An arginine stood out in the binding site, on a largely helical surface rich in methionine. It belonged to the target, a carboxymuconolactone decarboxylase-like domain-containing protein from Clostridia, and the binder was a nanobody. Every structure and effect described here was predicted, and none was measured.

Target sequence: MDFKEMMENFKKENGEIPKPLELLGQLDESLVVNHMTDMMFTYSKEAIPQKYKVLIALSAAIALGSQPCILNYTMRAKMAGASVQEIMEAFAIAKFSKAGTTLSSSLPALEWLVNNK

Starting nanobody, numbered sequentially along its chain: QVQLQESGGGLVQAGGSLRLSCAASGTISSFDDMGWYRQAPGKERELVASIVPGDSTYYADSVKGRFTISRDNAKNTVYLQMNSLKPEDTAVYYCAVLKIYGLDDYPLKLYWGQGTQVTVSS

A model of the two together, with the target as the first chain:
Amino acid sequence: MDFKEMMENFKKENGEIPKPLELLGQLDESLVVNHMTDMMFTYSKEAIPQKYKVLIALSAAIALGSQPCILNYTMRAKMAGASVQEIMEAFAIAKFSKAGTTLSSSLPALEWLVNNK
Amino acid sequence: QVQLQESGGGLVQAGGSLRLSCAASGTISSFDDMGWYRQAPGKERELVASIVPGDSTYYADSVKGRFTISRDNAKNTVYLQMNSLKPEDTAVYYCAVLKIYGLDDYPLKLYWGQGTQVTVSS
Repeated sequence: MDFKEMMENFKKENGEIPKPLELLGQLDESLVVNHMTDMMFTYSKEAIPQKYKVLIALSAAIALGSQPCILNYTMRAKMAGASVQEIMEAFAIAKFSKAGTTLSSSLPALEWLVNNK
Repeated sequence: QVQLQESGGGLVQAGGSLRLSCAASGTISSFDDMGWYRQAPGKERELVASIVPGDSTYYADSVKGRFTISRDNAKNTVYLQMNSLKPEDTAVYYCAVLKIYGLDDYPLKLYWGQGTQVTVSS
């Protein structure tokens, strides 16, 4: 699907085009087309069932701290059949991953304290 | 801008079958999530069946083996074939579409139909 077809579909269905796509398209249409093509490619892979792909994306969104992405991926996970418990486990994994990063990033301070009692 | 209209509900005896249809007034792509929910009196609305990208399907445990979701993108229509109906399947059935716009942080839009009553008599 080319850029003009993509934008026409957005207008037909929504009365508007998402602002980031509109502005990027005015500067470089190929970046919009490549992004959308990459999305279709990413979700066409078959080794991981769709429910779990969405839960992986949710955990990534939580680790990155993006509230809109977290909400969007939660809605998509529910639609793909994820239980509340499965979603809470994705949250727990992302939360623990961030906690581990906090511990390792403190290493220089911990080393200094050990050496400067 | 997407309007959804369910049809095919009604009264049926236990063991019978119904086919629900949901016609959409907008373009529905193979990347959108589509589903059927139901709500019985005094209960929360629950997801019964869904079809998501790659034609991956989900069914609630209570309907597995009896219900089949499918879609016809050329007709902008999603279907729920309901076989071996039981009195506990009595509910209002809602079609839902979650529109996905290709930006992770762009707000998704969840569209709902008006609902169609399914009543299963014992």

Mutations always refer to the binder, and each candidate was built on the running best.

## Candidate 1

With F31Y and G102N in place, the binder was predicted to underperform the starting design. In CDR1, position 31 exchanged its packing on target M39 for M40. In CDR3, N102 kept the backbone hydrogen bond to target H35 and added packing on F10, M36 and M39. Both mutations brought polar groups to a greasy patch, which may have outweighed the added contact.

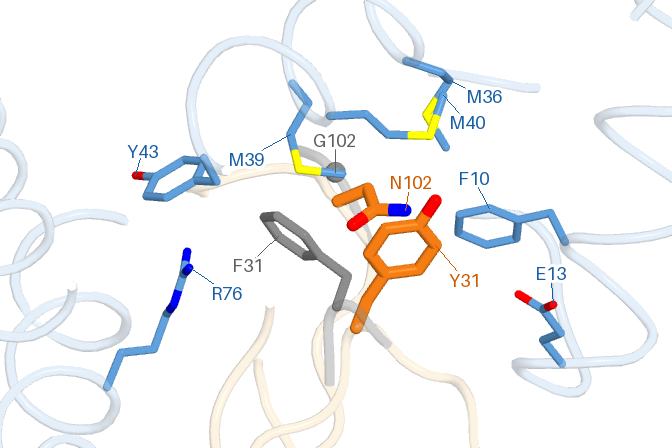
G102N and F31Y near target F10, M36, M39 and M40, with old side chains gray, new ones orange and target residues blue. Only one of the repeated predictions is pictured each time, with dashes for its possible hydrogen bonds; some don't hold up in repeat predictions, and the text doesn't count them.

## Candidate 2

Introducing S50D and Y101F gave a predicted improvement in binding. In CDR3, F101 gave up the tyrosine's hydrogen bond to target N14 but extended its packing from F10 and N14 to E16 and P18, suggesting that a plain aromatic ring suited this pocket. In CDR2, D50 lost the serine's hydrogen bond and packing with target M79. Neither mutation could be credited alone, and both entered the running best.

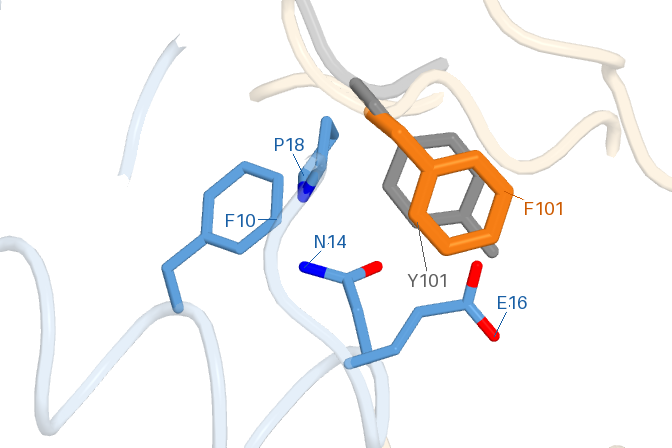
Y101F beside target F10, N14, E16 and P18.

## Candidate 3

With G54Y, Y106H and L110V, the computed affinity fell sharply. Y54 added CDR2 packing on target M40 and S44, but nearby binder S56 lost its hydrogen bond to the S44 backbone. In CDR3, the smaller H106 kept the tyrosine's hydrogen bonds while losing packing on target E16, and V110 still met M79. These modest changes did not readily explain so large a fall.

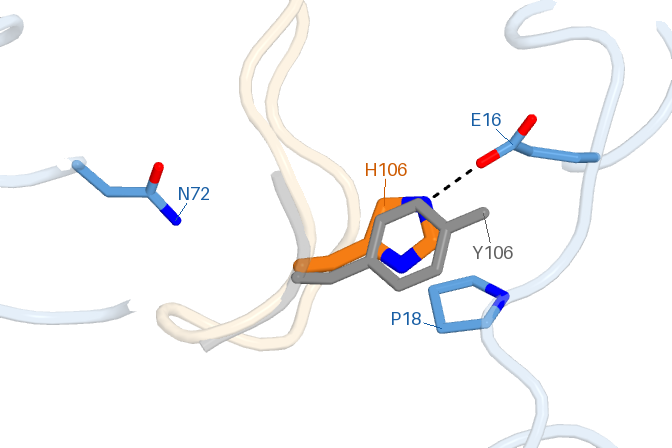
Y106H beside target E16, P18 and N72.

## Candidate 4

S30D, F101L and L110P made the binder bind worse in the model. L101 still touched target F10 and N14 but no longer reached E16 or P18, so leucine probably filled the pocket less well than a ring. D30 placed a charge against target M40, and P110 added M75 to its contact with M79, although proline may have constrained the end of CDR3.

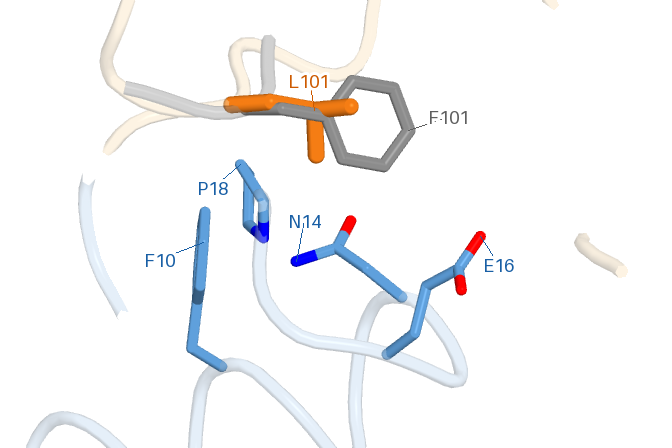
F101L beside target F10, N14, E16 and P18.

## Candidate 5

With F101Y, G102Y and L108A, the binder was expected to hold the target less firmly. The restored Y101 regained its hydrogen bond to target N14 but packed only on F10. Y102 reached target M39, Y43 and R76, hydrogen bonding to the arginine, while the shortened A108 lost M75. The new contacts apparently did not repay the packing surrendered elsewhere in CDR3.

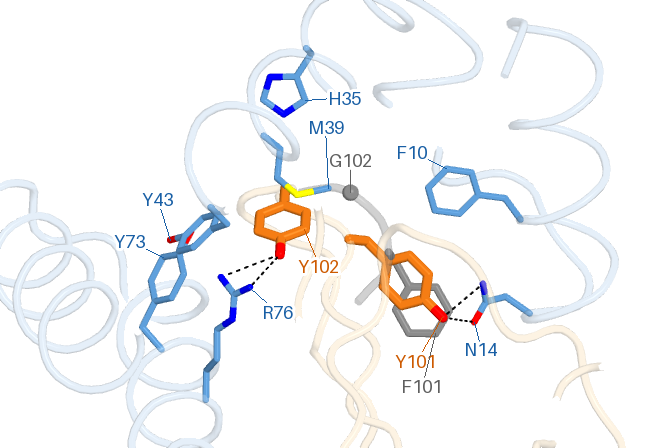
G102Y and F101Y near target F10, N14, M39, Y43 and R76.

## Candidate 6

The modelled interaction of the L103I and L110F variant lost much of its strength against the running best. In CDR3, L103 had rested on target P20 and L21, whereas I103 met only L21. Isoleucine branches closer to the backbone and may have fitted this hydrophobic surface poorly. F110 simply took over the leucine's contact with target M79.

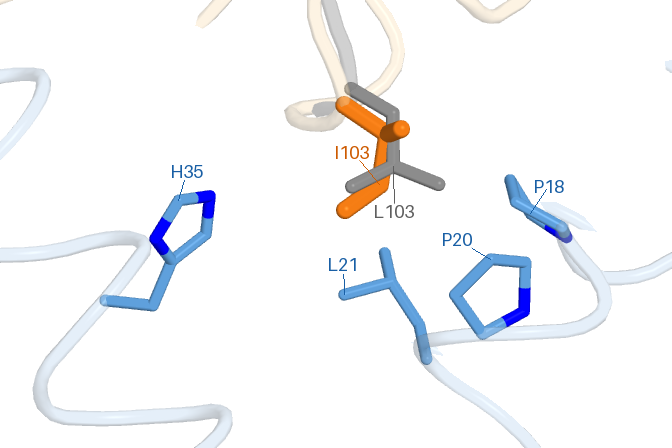
L103I beside target P18, P20, L21 and H35.

## Candidate 7

Carrying L98M and D104K, the binder appeared in the prediction to fall far short of the running best. In CDR3, D104 had packed on target C69 and Y73 and hydrogen bonded to Y73 and, through its backbone, to N72. The long, positive K104 lost all of this and only grazed P68, making it the likelier culprit. M98 stayed on target R76 and traded M75 for M79.

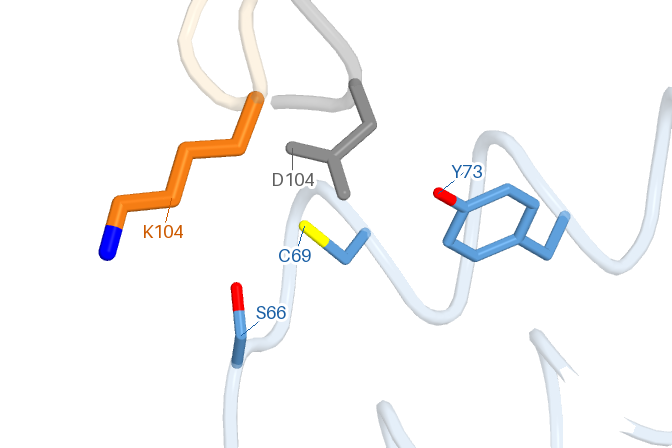
D104K near target S66, C69 and Y73.

## Candidate 8

Introducing V52Q and G54F brought a steep decline in predicted binding. Q52 kept the valine's contact with target Q50 and added a hydrogen bond to the A80 backbone, while F54 packed on M40, Y43 and S44. However, the nanobody shifted, and its T27 and S29 lost contacts around target E13. The extra bulk in CDR2 may have levered CDR1 out of place.

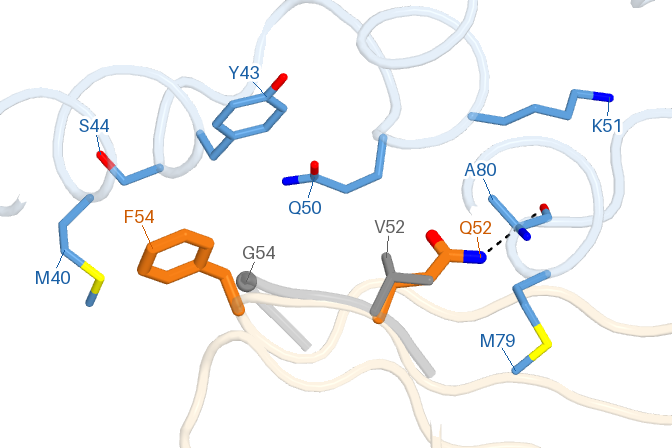
G54F and V52Q near target M40, Y43, S44, Q50 and A80, with the old binder laid onto the new pose.

## Candidate 9

With I28L, S29Y and I100L, the predicted affinity rose. In CDR1, S29 had only leaned on target E13, whereas Y29 packed on M6 and hydrogen bonded to N9, a pairing well suited to a ring with a hydroxyl. Binder T27 rearranged to hydrogen bond with the side chains of target N9 and E13. L28 made no lasting contact, and L100 kept the isoleucine's packing on target R76. Y29 was the most plausible contributor, though it was not tested alone. All three mutations joined the running best.

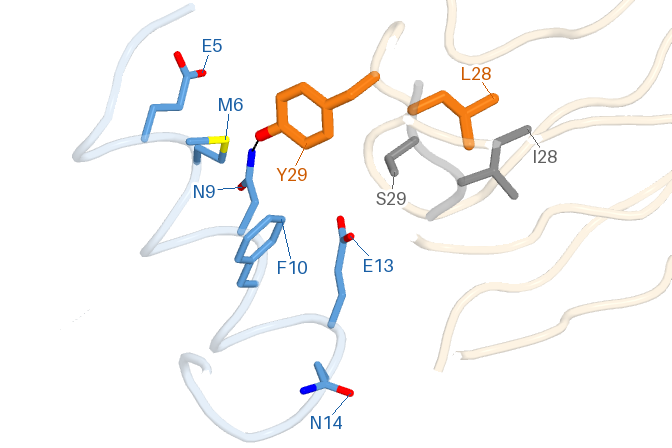
S29Y and I28L near target M6, N9, F10 and E13.

## Candidate 10

T27G and L103Y left the binder a far poorer partner in the model. Without a side chain, G27 lost the threonine's hydrogen bonds to target N9 and E13, and neighbouring binder Y29 slipped off M6. Y103 kept target P20 and L21 but lost P18 despite its greater size. Both CDR1 and CDR3 thus appeared less well anchored.

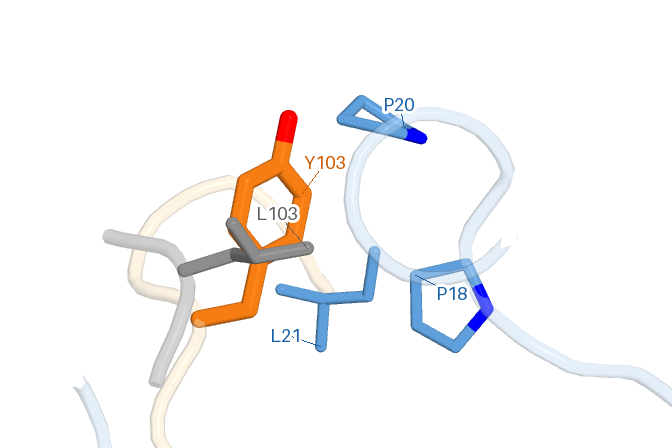
L103Y beside target P18, P20 and L21.

## Candidate 11

With G102E and D105N, the binder was computed to hold the target much less firmly. E102 formed a salt bridge with target R76 but lost the glycine's backbone hydrogen bond to H35, and binder F101 came away from N14 and P18. N105, replacing a largely unengaged aspartate, gained a backbone hydrogen bond to target N72. The charge pair may have come at the expense of the loop's fit.

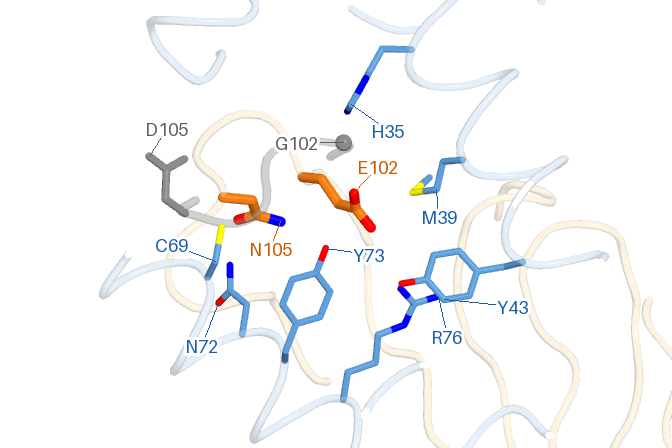
G102E and D105N near target H35, N72 and R76.

## Candidate 12

The G54D and L103S variant lost a great deal of predicted binding strength against the running best. It could not be placed reliably on the target, so its contacts were unknown. Serine presumably could not replace the leucine's hydrophobic cover of target P18, P20 and L21, and D54 added a charge where glycine had skirted M40 and S44.

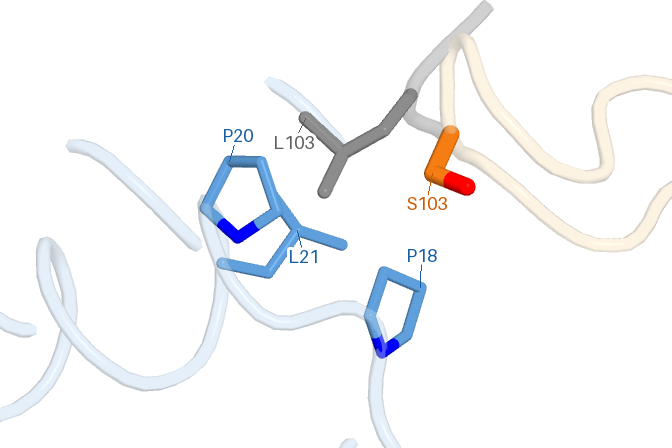
L103S with target P18, P20 and L21.

## Candidate 13

With G26S, Y58S and F101L in place, the binder was predicted to trail the running best. S26 gained a CDR1 hydrogen bond to target E13, but binder T27 lost its own bonds to that residue. In CDR2, S58 gave up the tyrosine's packing on target P49 and Q50 and its hydrogen bond to K53. L101 retained only target F10. Removing the aromatic rings probably cost more than S26 offered.

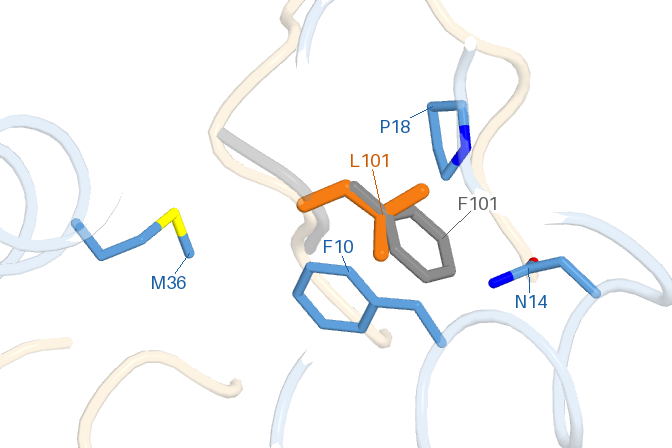
F101L beside target F10, N14, P18 and M36.

## Candidate 14

Introducing D50W and L98E produced a large decline in modelled binding. No dependable pose emerged, which left the cause uncertain. In CDR3, L98 had packed on target R76 and M79, and glutamate would have covered the methionine poorly, however attractive the arginine's charge. W50 added considerable bulk where aspartate had only brushed target Q50 and A80.

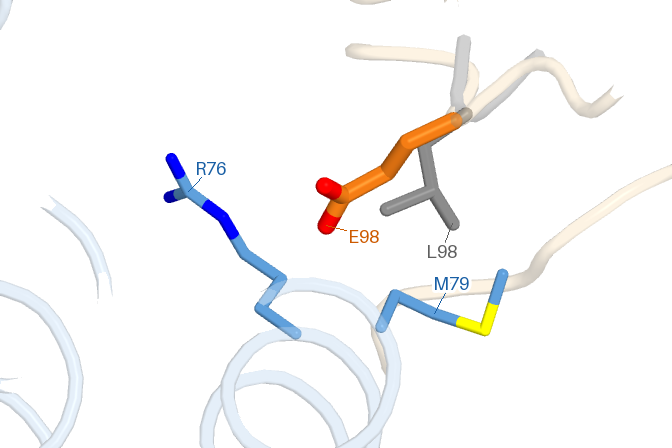
L98E near target R76 and M79, with the variant laid onto the earlier design's pose.

## Candidate 15

With T27I, F101L and G102H, the expected affinity dropped steeply. I27 still packed on target N9 but, lacking a hydroxyl, lost the threonine's hydrogen bonding. L101 again held only target F10. H102 reached target M39 and Y43 while losing the backbone bond to H35. As before, a side chain at 102 found new partners without any predicted gain for the candidate.

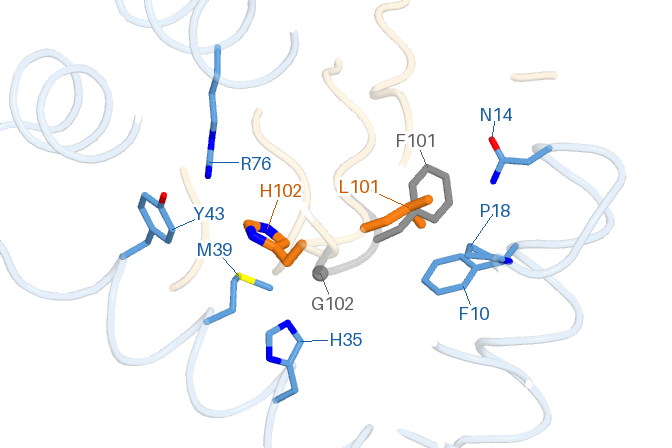
F101L and G102H near target F10, N14, P18, H35, M39 and Y43.

## Candidate 16

Y29R, L103M and D104E made the binder bind worse by prediction. R29 lost the tyrosine's packing on target M6 and its hydrogen bond to N9, and M103 kept P20 and L21 but lost P18. E104 preserved the aspartate's contacts with target N72 and Y73, so the decline more likely arose at the other positions.

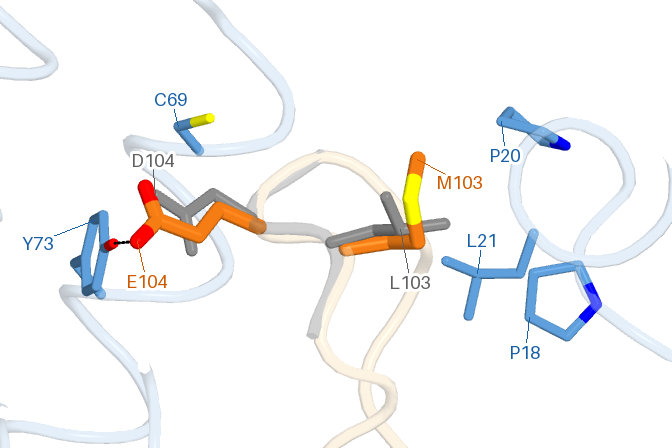
D104E and L103M near target P18, P20, L21, C69 and Y73.

## The resulting design

Candidate 9 was the best overall, combining I28L, S29Y, S50D, I100L and Y101F. Its interface was modelled with confidence, and it was predicted to bind far better than the starting nanobody.

Final sequence: QVQLQESGGGLVQAGGSLRLSCAASGTLYSFDDMGWYRQAPGKERELVADIVPGDSTYYADSVKGRFTISRDNAKNTVYLQMNSLKPEDTAVYYCAVLKLFGLDDYPLKLYWGQGTQVTVSS

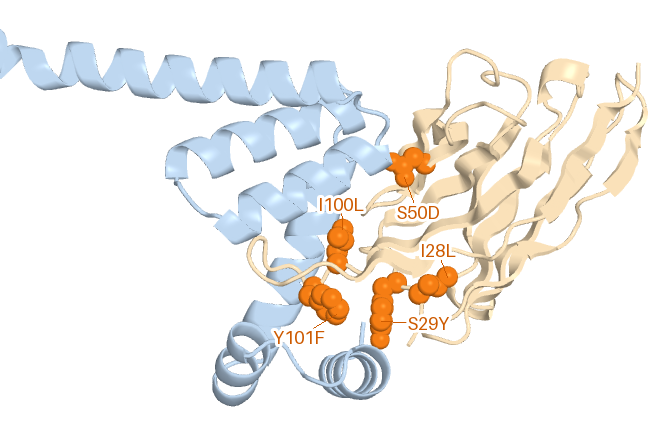
The whole final complex, with the target pale blue, the binder pale orange and side chains that differ from the start as orange spheres.

## What the predictions favored

Because the mutations came in groups, each preference remained an inference. In CDR3, the predictions favored phenylalanine at 101 against target F10, N14 and P18, glycine at 102 beside H35, and leucine at 103 over P18, P20 and L21. Position 104 suited an acidic side chain able to hydrogen bond with target Y73, and 106 a tyrosine against E16 and P18. Leucines at 98, 100, 108 and 110 covered the region around target R76 and M79.

In CDR1, the predictions favored threonine at 27 for hydrogen bonds to target N9 and E13, tyrosine at 29 for M6 and N9, and phenylalanine at 31 for the methionine patch. In CDR2, they favored tyrosine at 58 against target P49, Q50 and K53.

The changes to avoid were side chains at binder glycines 54 and 102, replacement of L103, loss of the ring at 101 or the hydroxyl at 27, and lysine at 104. Acidic residues near target R76 brought no predicted benefit, and close hydrophobic fit with well-placed hydrogen bonds appeared to matter more than charge pairing.